Biochemist: The target is a response regulator transcription factor from Streptomycetaceae.

Target sequence: MTKPFGMRELDARLRVALRHHAADDTAGQLTELTAGPLTLDLVHYQATYHGQPLDLTLKEFDVLAFLARHVGKVCTRRMILENVWGPSYANETHYLKVYAYRIRKKLHDEAGQFLRNDPSVGYLLAVPPAAAAD

Starting minibinder: SPPSVREQLRKFVPIFVKEYREEGKFNKEAVFREFLDMIRFSNLEGAPLSEEALREAFDEFFEIALEELDQQ

Predicted structure:
């Protein structure tokens, strides 16, 4: 197989297709993410939790946004580190531990009930079954 | 077994220093308080240190982290 597109371009094309499908299901794609009580404004990099504003750094926001795209799934530490800090950070688990701590403090989630750690895999947002949102 | 407190200082203090500098909110006392809070919050344990000994060790690693960041 030739590589006229490369793996990055193929991945980008898949992401565009998935976003298009998601847009058919929801209005305002790519401007907002929600995960239970968490809302992320992707245009202005602003977040609320239980209706209260969060004062997040850009990297804290990016960690939450990555997890919110995968609500209910355990994201591996490597995936999170690569997506937020870049491929050279894939094994820098201490960075993720710091950011999980900082995020939990800002969420008042000291017990890790919302930002949950799976010790063998990584992190997830523990969101109740889809609410009757409308 | 859990890593020692000095081992934790070496690993985490540089991260806090770098992130605080980049956010424009740099304050040495704030870095110390966040590190201490993280240790208590995360139940990280090692050989116990008095608060005085902990601050002395923190000051050492803070200066190392700051010098390394300024040399980049």
């Amino acid at each position: 197989m030739t590589k006229p597109f490369g793996m990055r371009e193929l991945d980008a094309r898949l992401r565009v297709a998935l976003r298009h499908h998601a847009a058919d299901d929801t209005a305002g794609q790519l401007t907002e993410l929600t995960a239970g009580p968490l809302t992320l404004d992707l245009v202005h990099y602003q977040a609320t939790y239980h209706g209260q504003p969060l004062d997040l750094t850009l990297k804290e926001f990016d960690v939450l946004a990555f997890l919110a795209r995968h609500v209910g799934k355990v994201c591996t530490r490597r995936m999170i580190l690569e997506n937020v800090w870049g491929p050279s950070y894939a094994n820098e688990t201490h960075y993720l531990k710091v950011y999980a701590y900082r995020i939990r403090k800002k969420l008042h989630d000291e017990a890790g009930q919302f930002l949950r750690n799976d010790p063998s895999v990584g992190y997830l947002l523990a969101v109740p079954p889809a609410a009757a949102a409308d | 077994s859990p890593p020692s407190v000095r081992e934790q200082l070496r690993k985490f203090v540089p991260i806090f220093v770098k992130e605080y500098r980049e956010e424009g909110k740099f304050n040495k006392e704030a870095v110390f308080r966040e590190f201490l809070d993280m240790i208590r919050f995360s139940n990280l344990e090692g050989a116990p240190l008095s608060e005085e000994a902990l601050r002395e060790a923190f000051d050492e690693f803070f200066e190392i982290a700051l010098e390394e960041l300024d040399q980049q």

All structures and effects on binding here are computed, not measured. How does the binder fare with Glu19→Leu/Asp37→Tyr/Met38→Ile?

Structural biologist: The modelled interface deteriorates. The swaps remove hydrogen bonds from Glu19 to target Tyr99 and from Asp37 to target Tyr101, plus Asp37's salt bridge to target Lys105. They also replace Met38, which rests on target Val98 and Tyr101. The mutant cannot be placed reliably, and no single swap can be blamed.

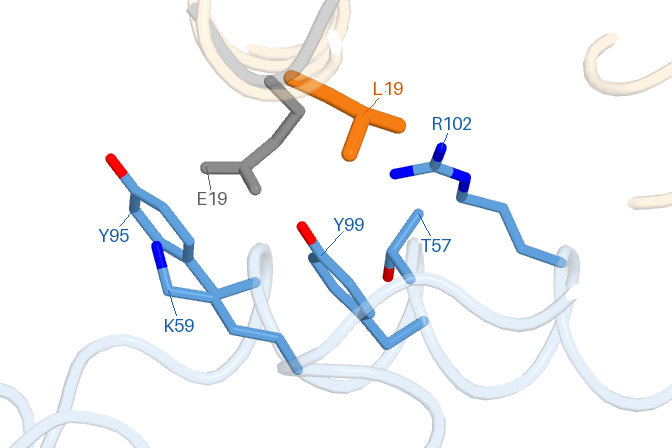
Glu19→Leu overlaid on the earlier pose, with the old side chain gray, the new one orange, and target Thr57, Lys59, Tyr95, Tyr99 and Arg102 blue. Each close-up shows one of several predicted models, with close polar atoms joined by dashes; the description keeps to bonds found in a majority of the models.

Biochemist: What about Glu23→Pro/Glu34→Tyr/Leu44→Pro?

Structural biologist: That mutant is predicted to diminish binding, and its pose is uncertain. Glu34, in helix 2, forms a salt bridge with target Arg102 that tyrosine cannot keep. Proline might also distort helix 1 at position 23 or the loop at 44.

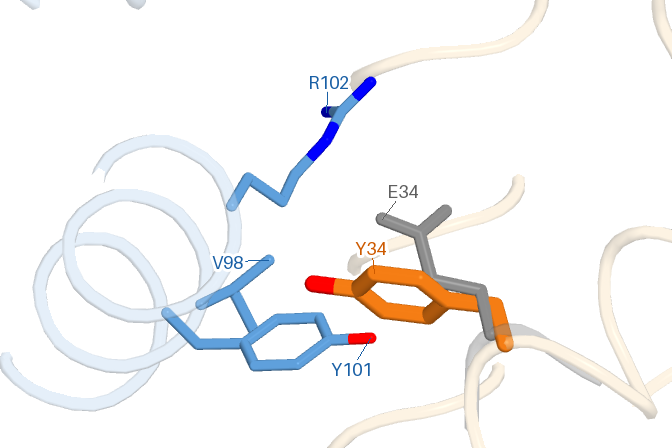
Glu34→Tyr overlaid on the earlier pose, with target Val98, Tyr101 and Arg102.

Biochemist: And Leu44→Met alone?

Structural biologist: It is computed to be unfavorable, so the starting design remains the baseline. Leu44 only grazes target Lys97, which hardly explains why the mutant lacks a dependable pose.

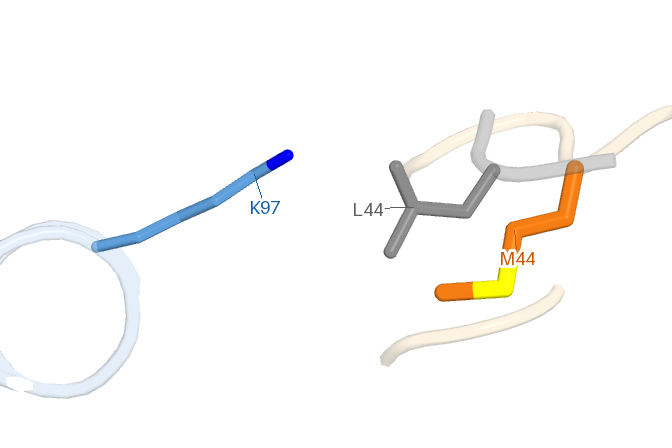
Leu44→Met overlaid on the earlier pose, beside target Lys97.

Biochemist: What does Pro14→Tyr do?

Structural biologist: The modelled interface improves, and this mutant becomes the baseline. Pro14 has no lasting target contact, while tyrosine brushes target Tyr95, although binder Glu34 loses its salt bridge to target Arg102. With so little new contact, the benefit may come from relieving helix 1 of a proline, which cannot donate a backbone hydrogen bond.

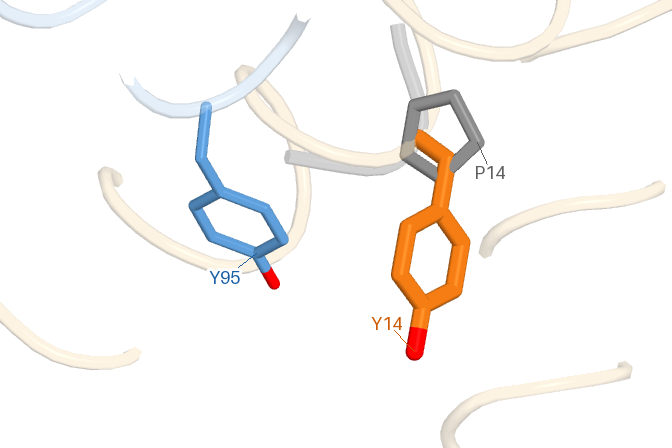
Pro14→Tyr beside target Tyr95, with the old binder overlaid on the new pose.

Biochemist: How about Phe12→His/Glu19→Trp/Phe41→Asn?

Structural biologist: Together they are predicted to destabilize the complex severely, leaving no trustworthy pose. In the baseline, Phe12 lies against target His94, Lys97 and Val98, Glu19 engages target Lys59 and Tyr99, and Phe41 meets target Glu110. Losing two hydrophobic rings could matter, as could tryptophan's bulk.

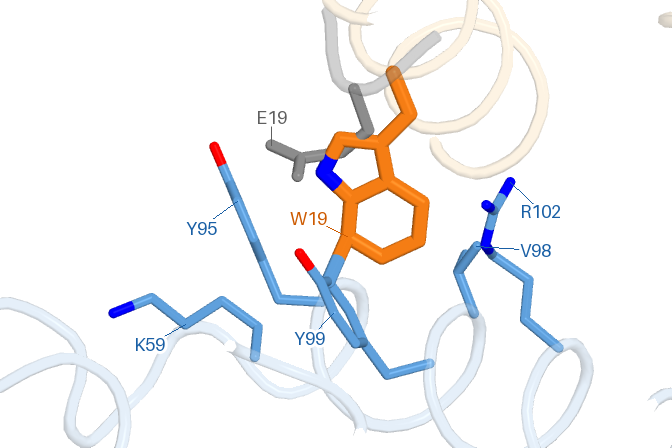
Glu19→Trp with target Lys59, Tyr95, Val98, Tyr99 and Arg102.

Biochemist: What happens with Ile15→Phe?

Structural biologist: The modelled interface deteriorates sharply. Ile15, on helix 1, nestles against target His94, Tyr95 and Val98. The mutant has no reliable placement, but a rigid aromatic ring plausibly needs more room than this spot offers.

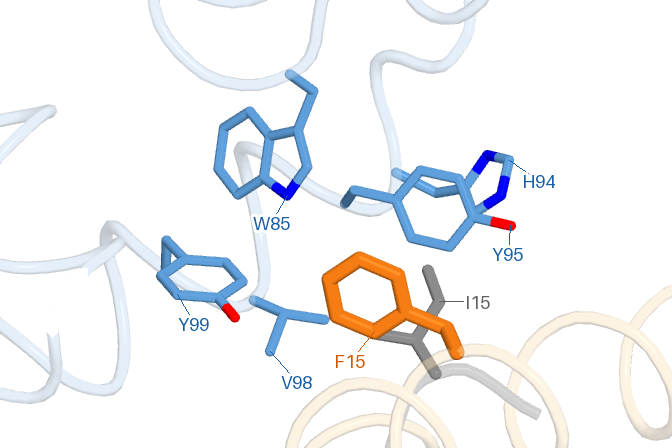
Ile15→Phe with target Trp85, His94, Tyr95, Val98 and Tyr99.

Biochemist: And Arg21→Leu?

Structural biologist: It is predicted to be harmful. Neither side chain at this helix 1 position keeps contact with the target, and binder Met38 even gains packing against target Lys97. The contacts do not explain the result.

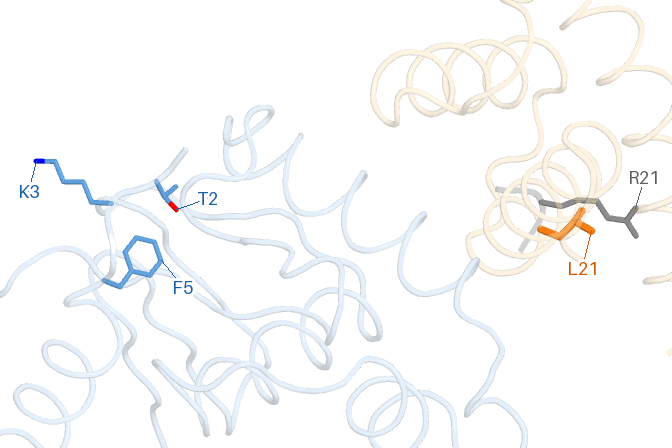
Arg21→Leu with target Thr2, Lys3 and Phe5.

Biochemist: What comes of Ile15→Gln?

Structural biologist: That swap is predicted to diminish binding greatly, and no clear pose emerges. Glutamine is close to isoleucine in size, but its polar amide probably makes a poor partner for target Val98 and the neighboring rings.

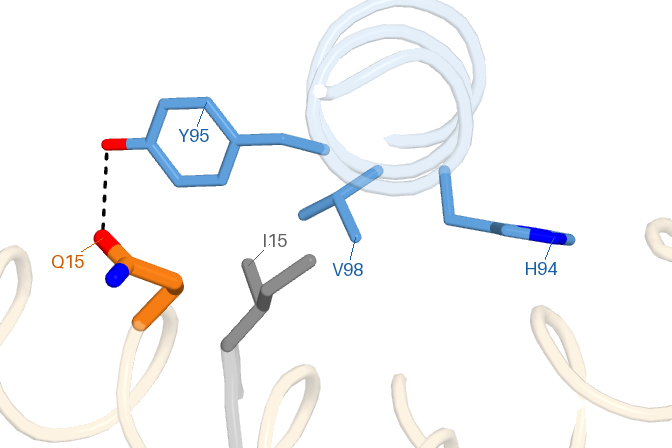
Ile15→Gln with target His94, Tyr95 and Val98.

Biochemist: How does Met38→Ala fare?

Structural biologist: It is computed to be strongly unfavorable. Met38 reaches from helix 2 to target Val98 and Tyr101. The mutant's placement is uncertain, but a lone methyl group presumably cannot span that distance.

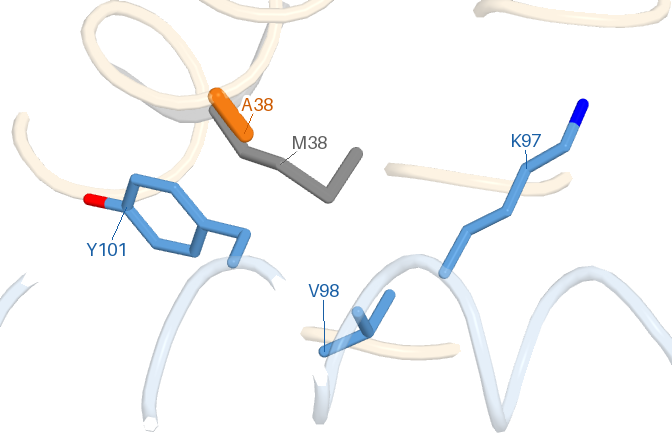
Met38→Ala with target Lys97, Val98 and Tyr101.

Biochemist: What about Ile15→Trp?

Structural biologist: It is predicted to be very harmful, with no convincing pose. As with phenylalanine, hydrophobicity seems insufficient: a large ring probably cannot fit where isoleucine meets target His94, Tyr95 and Val98.

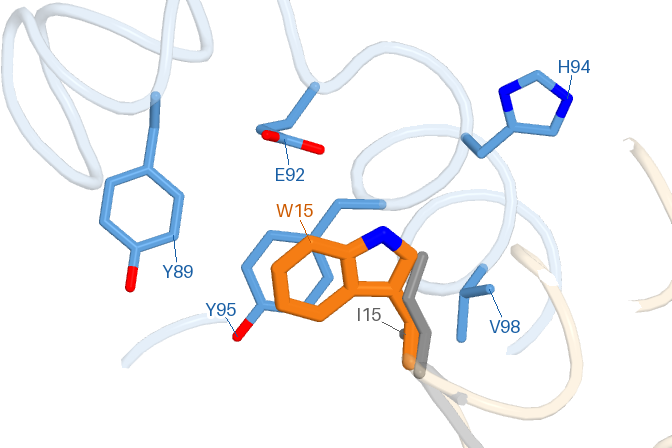
Ile15→Trp with target Tyr89, Glu92, His94, Tyr95 and Val98.

Biochemist: And Phe12→Ser?

Structural biologist: This is predicted to destabilize the complex greatly, and the pose is unresolved. Small, polar serine is unlikely to cover target His94, Lys97 and Val98 as the ring does. Because this swap comes alone, it points to Phe12 as an anchor on helix 1.

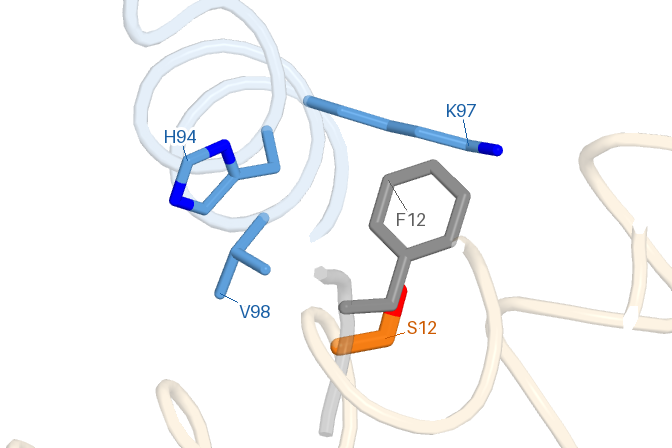
Phe12→Ser with target His94, Lys97 and Val98.

Biochemist: What does Glu19→Leu do alone?

Structural biologist: It is predicted to boost binding greatly, and it joins Tyr14 in the baseline. Glutamate's salt bridge to target Lys59 and hydrogen bond to target Tyr99 give way to leucine packing against target Tyr99 and Arg102. The binder shifts, its Glu34 regains the salt bridge to target Arg102, and its Met38 reaches target Lys97.

A nonpolar side chain may suit this spot because it avoids the cost of stripping water from a charge. The same swap appears in the first mutant, so the trouble there may lie with its companions, though that mutant also lacks Tyr14.

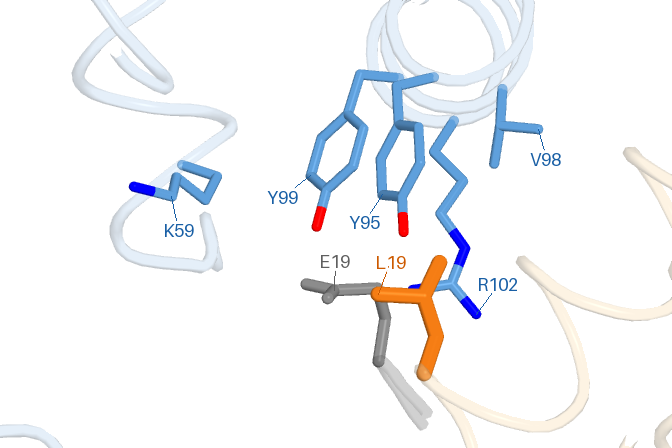
Glu19→Leu with target Lys59, Tyr95, Val98, Tyr99 and Arg102.

Biochemist: How about Gln71→Ala?

Structural biologist: It is predicted to be harmless but brings no gain, so the baseline stands. This position is on helix 3, where neither residue makes steady contact with the target.

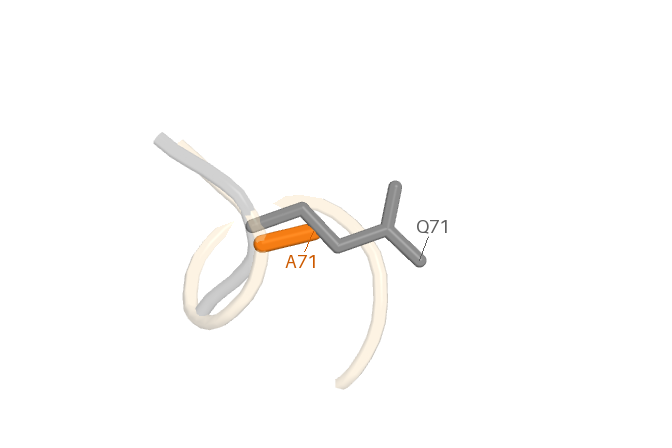
Gln71→Ala, with no target residue near enough to draw.

Biochemist: And Met38→Gly?

Structural biologist: The modelled interface deteriorates badly, with no dependable pose. Glycine has no side chain to replace methionine against target Lys97, Val98 and Tyr101, and it may loosen helix 2. Since helix-friendly alanine also fares poorly, lost packing is the likelier shared cause.

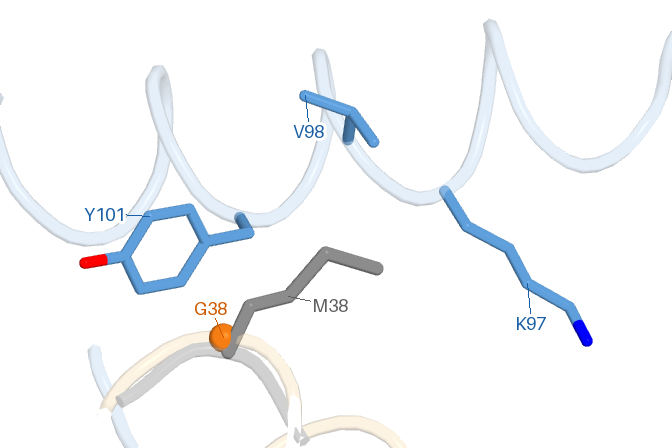
Met38→Gly with target Lys97, Val98 and Tyr101.

Biochemist: What happens with Phe26→Leu?

Structural biologist: It is computed to be about neutral and is not kept. Neither side chain at this loop position consistently touches the target.

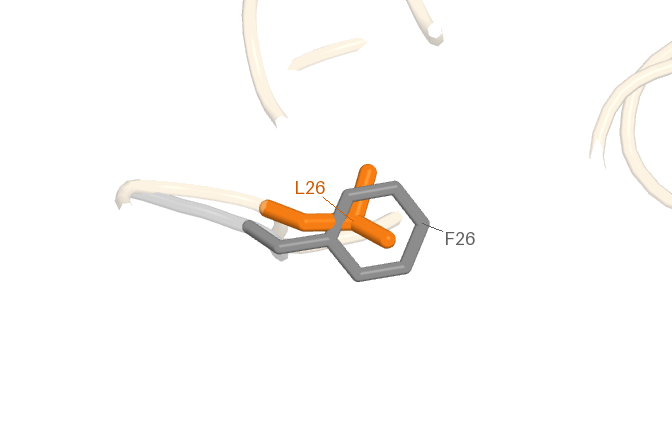
Phe26→Leu, with no target residue close enough to show.

Biochemist: How does Ile15→Val/Leu19→Ala/Phe41→Thr fare?

Structural biologist: The combination is predicted to be helpful and becomes the baseline. Val15 keeps isoleucine's contacts and adds target Tyr99, while Ala19 only skims target Tyr99 and Arg102. On helix 2, Phe41's packing against target Tyr101, Arg104 and Glu110 dwindles to a light touch of threonine on Tyr101. Binder Met38 loses target Lys97, and binder Glu23 settles against target Thr57, though near the like charge of target Glu60.

Smaller side chains may let the helices seat better, but no one swap can take the credit.

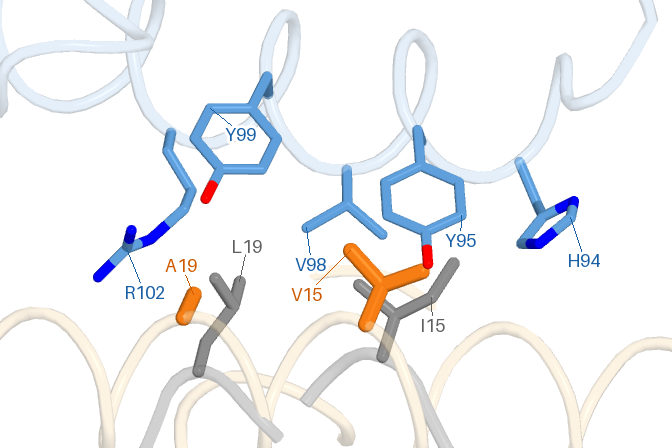
Ile15→Val/Leu19→Ala with target His94, Tyr95, Val98, Tyr99 and Arg102.

Biochemist: What about Lys18→Tyr?

Structural biologist: Predicted binding is essentially unchanged, so the baseline stays. On helix 1, lysine's hydrogen bond to target Tyr89 is traded for one to target Trp85 and packing against target Tyr95 and Tyr99. Binder Ala19 packs against target Tyr99 and Arg102, and binder Glu22 gains a hydrogen bond to target Thr57. However, binder Glu34 loses its packing against target Arg102, and binder Asp37 its salt bridge to target Lys105. The gains and losses may cancel.

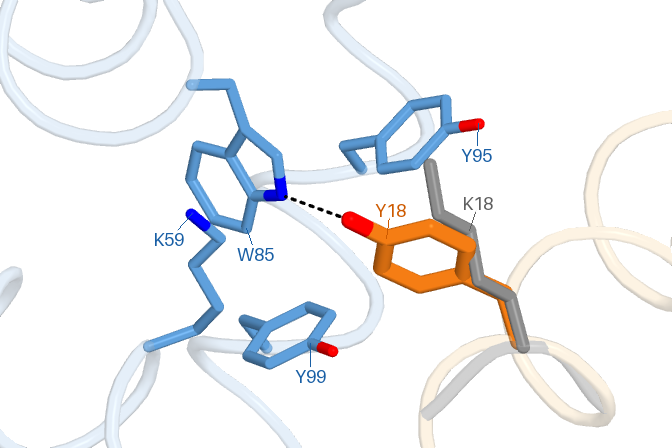
Lys18→Tyr with target Lys59, Trp85, Tyr95 and Tyr99, the old binder overlaid on the new pose.

Biochemist: Which design comes out best overall?

Structural biologist: The one carrying Pro14→Tyr/Ile15→Val/Glu19→Ala/Phe41→Thr. Its modelled interface improves greatly on the start and is predicted with confidence.

Its sequence: SPPSVREQLRKFVYVFVKAYREEGKFNKEAVFREFLDMIRTSNLEGAPLSEEALREAFDEFFEIALEELDQQ

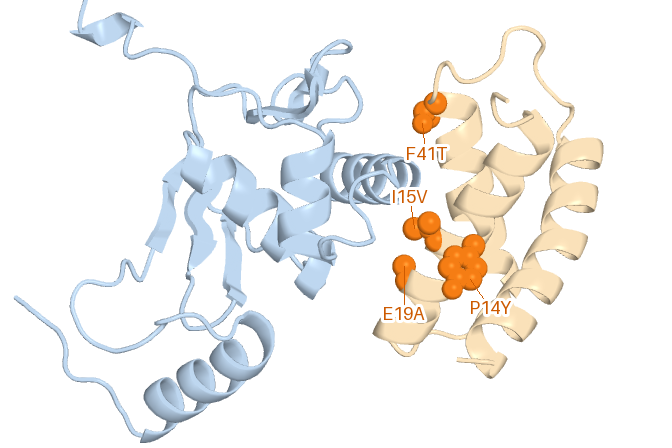
The whole final complex, with the target pale blue, the binder pale orange and side chains that differ from the start as orange spheres.

Biochemist: So what does this target want from a binder?

Structural biologist: The predictions favor two helices laying well-fitted hydrophobic side chains around target Val98 and its neighbors His94, Tyr95, Tyr99 and Tyr101. On the binder, that means a phenylalanine ring at 12, a compact branched residue such as valine or isoleucine at 15, and methionine's reach at 38. Position 19 favors a nonpolar residue, either leucine or, alongside Val15 and Thr41, alanine. Tyrosine is preferred to proline at 14. Binder Lys11 and Phe16 add packing, though neither is varied.

Around this core, the modelled binder pairs Glu23 and Glu34 with target Arg102, Asp37 with target Lys105, and Lys18 with target Tyr89, although no mutant isolates the value of those acids. The predictions argue most strongly against aromatic rings or glutamine at binder position 15, and against cutting Phe12 or Met38 down to a small residue.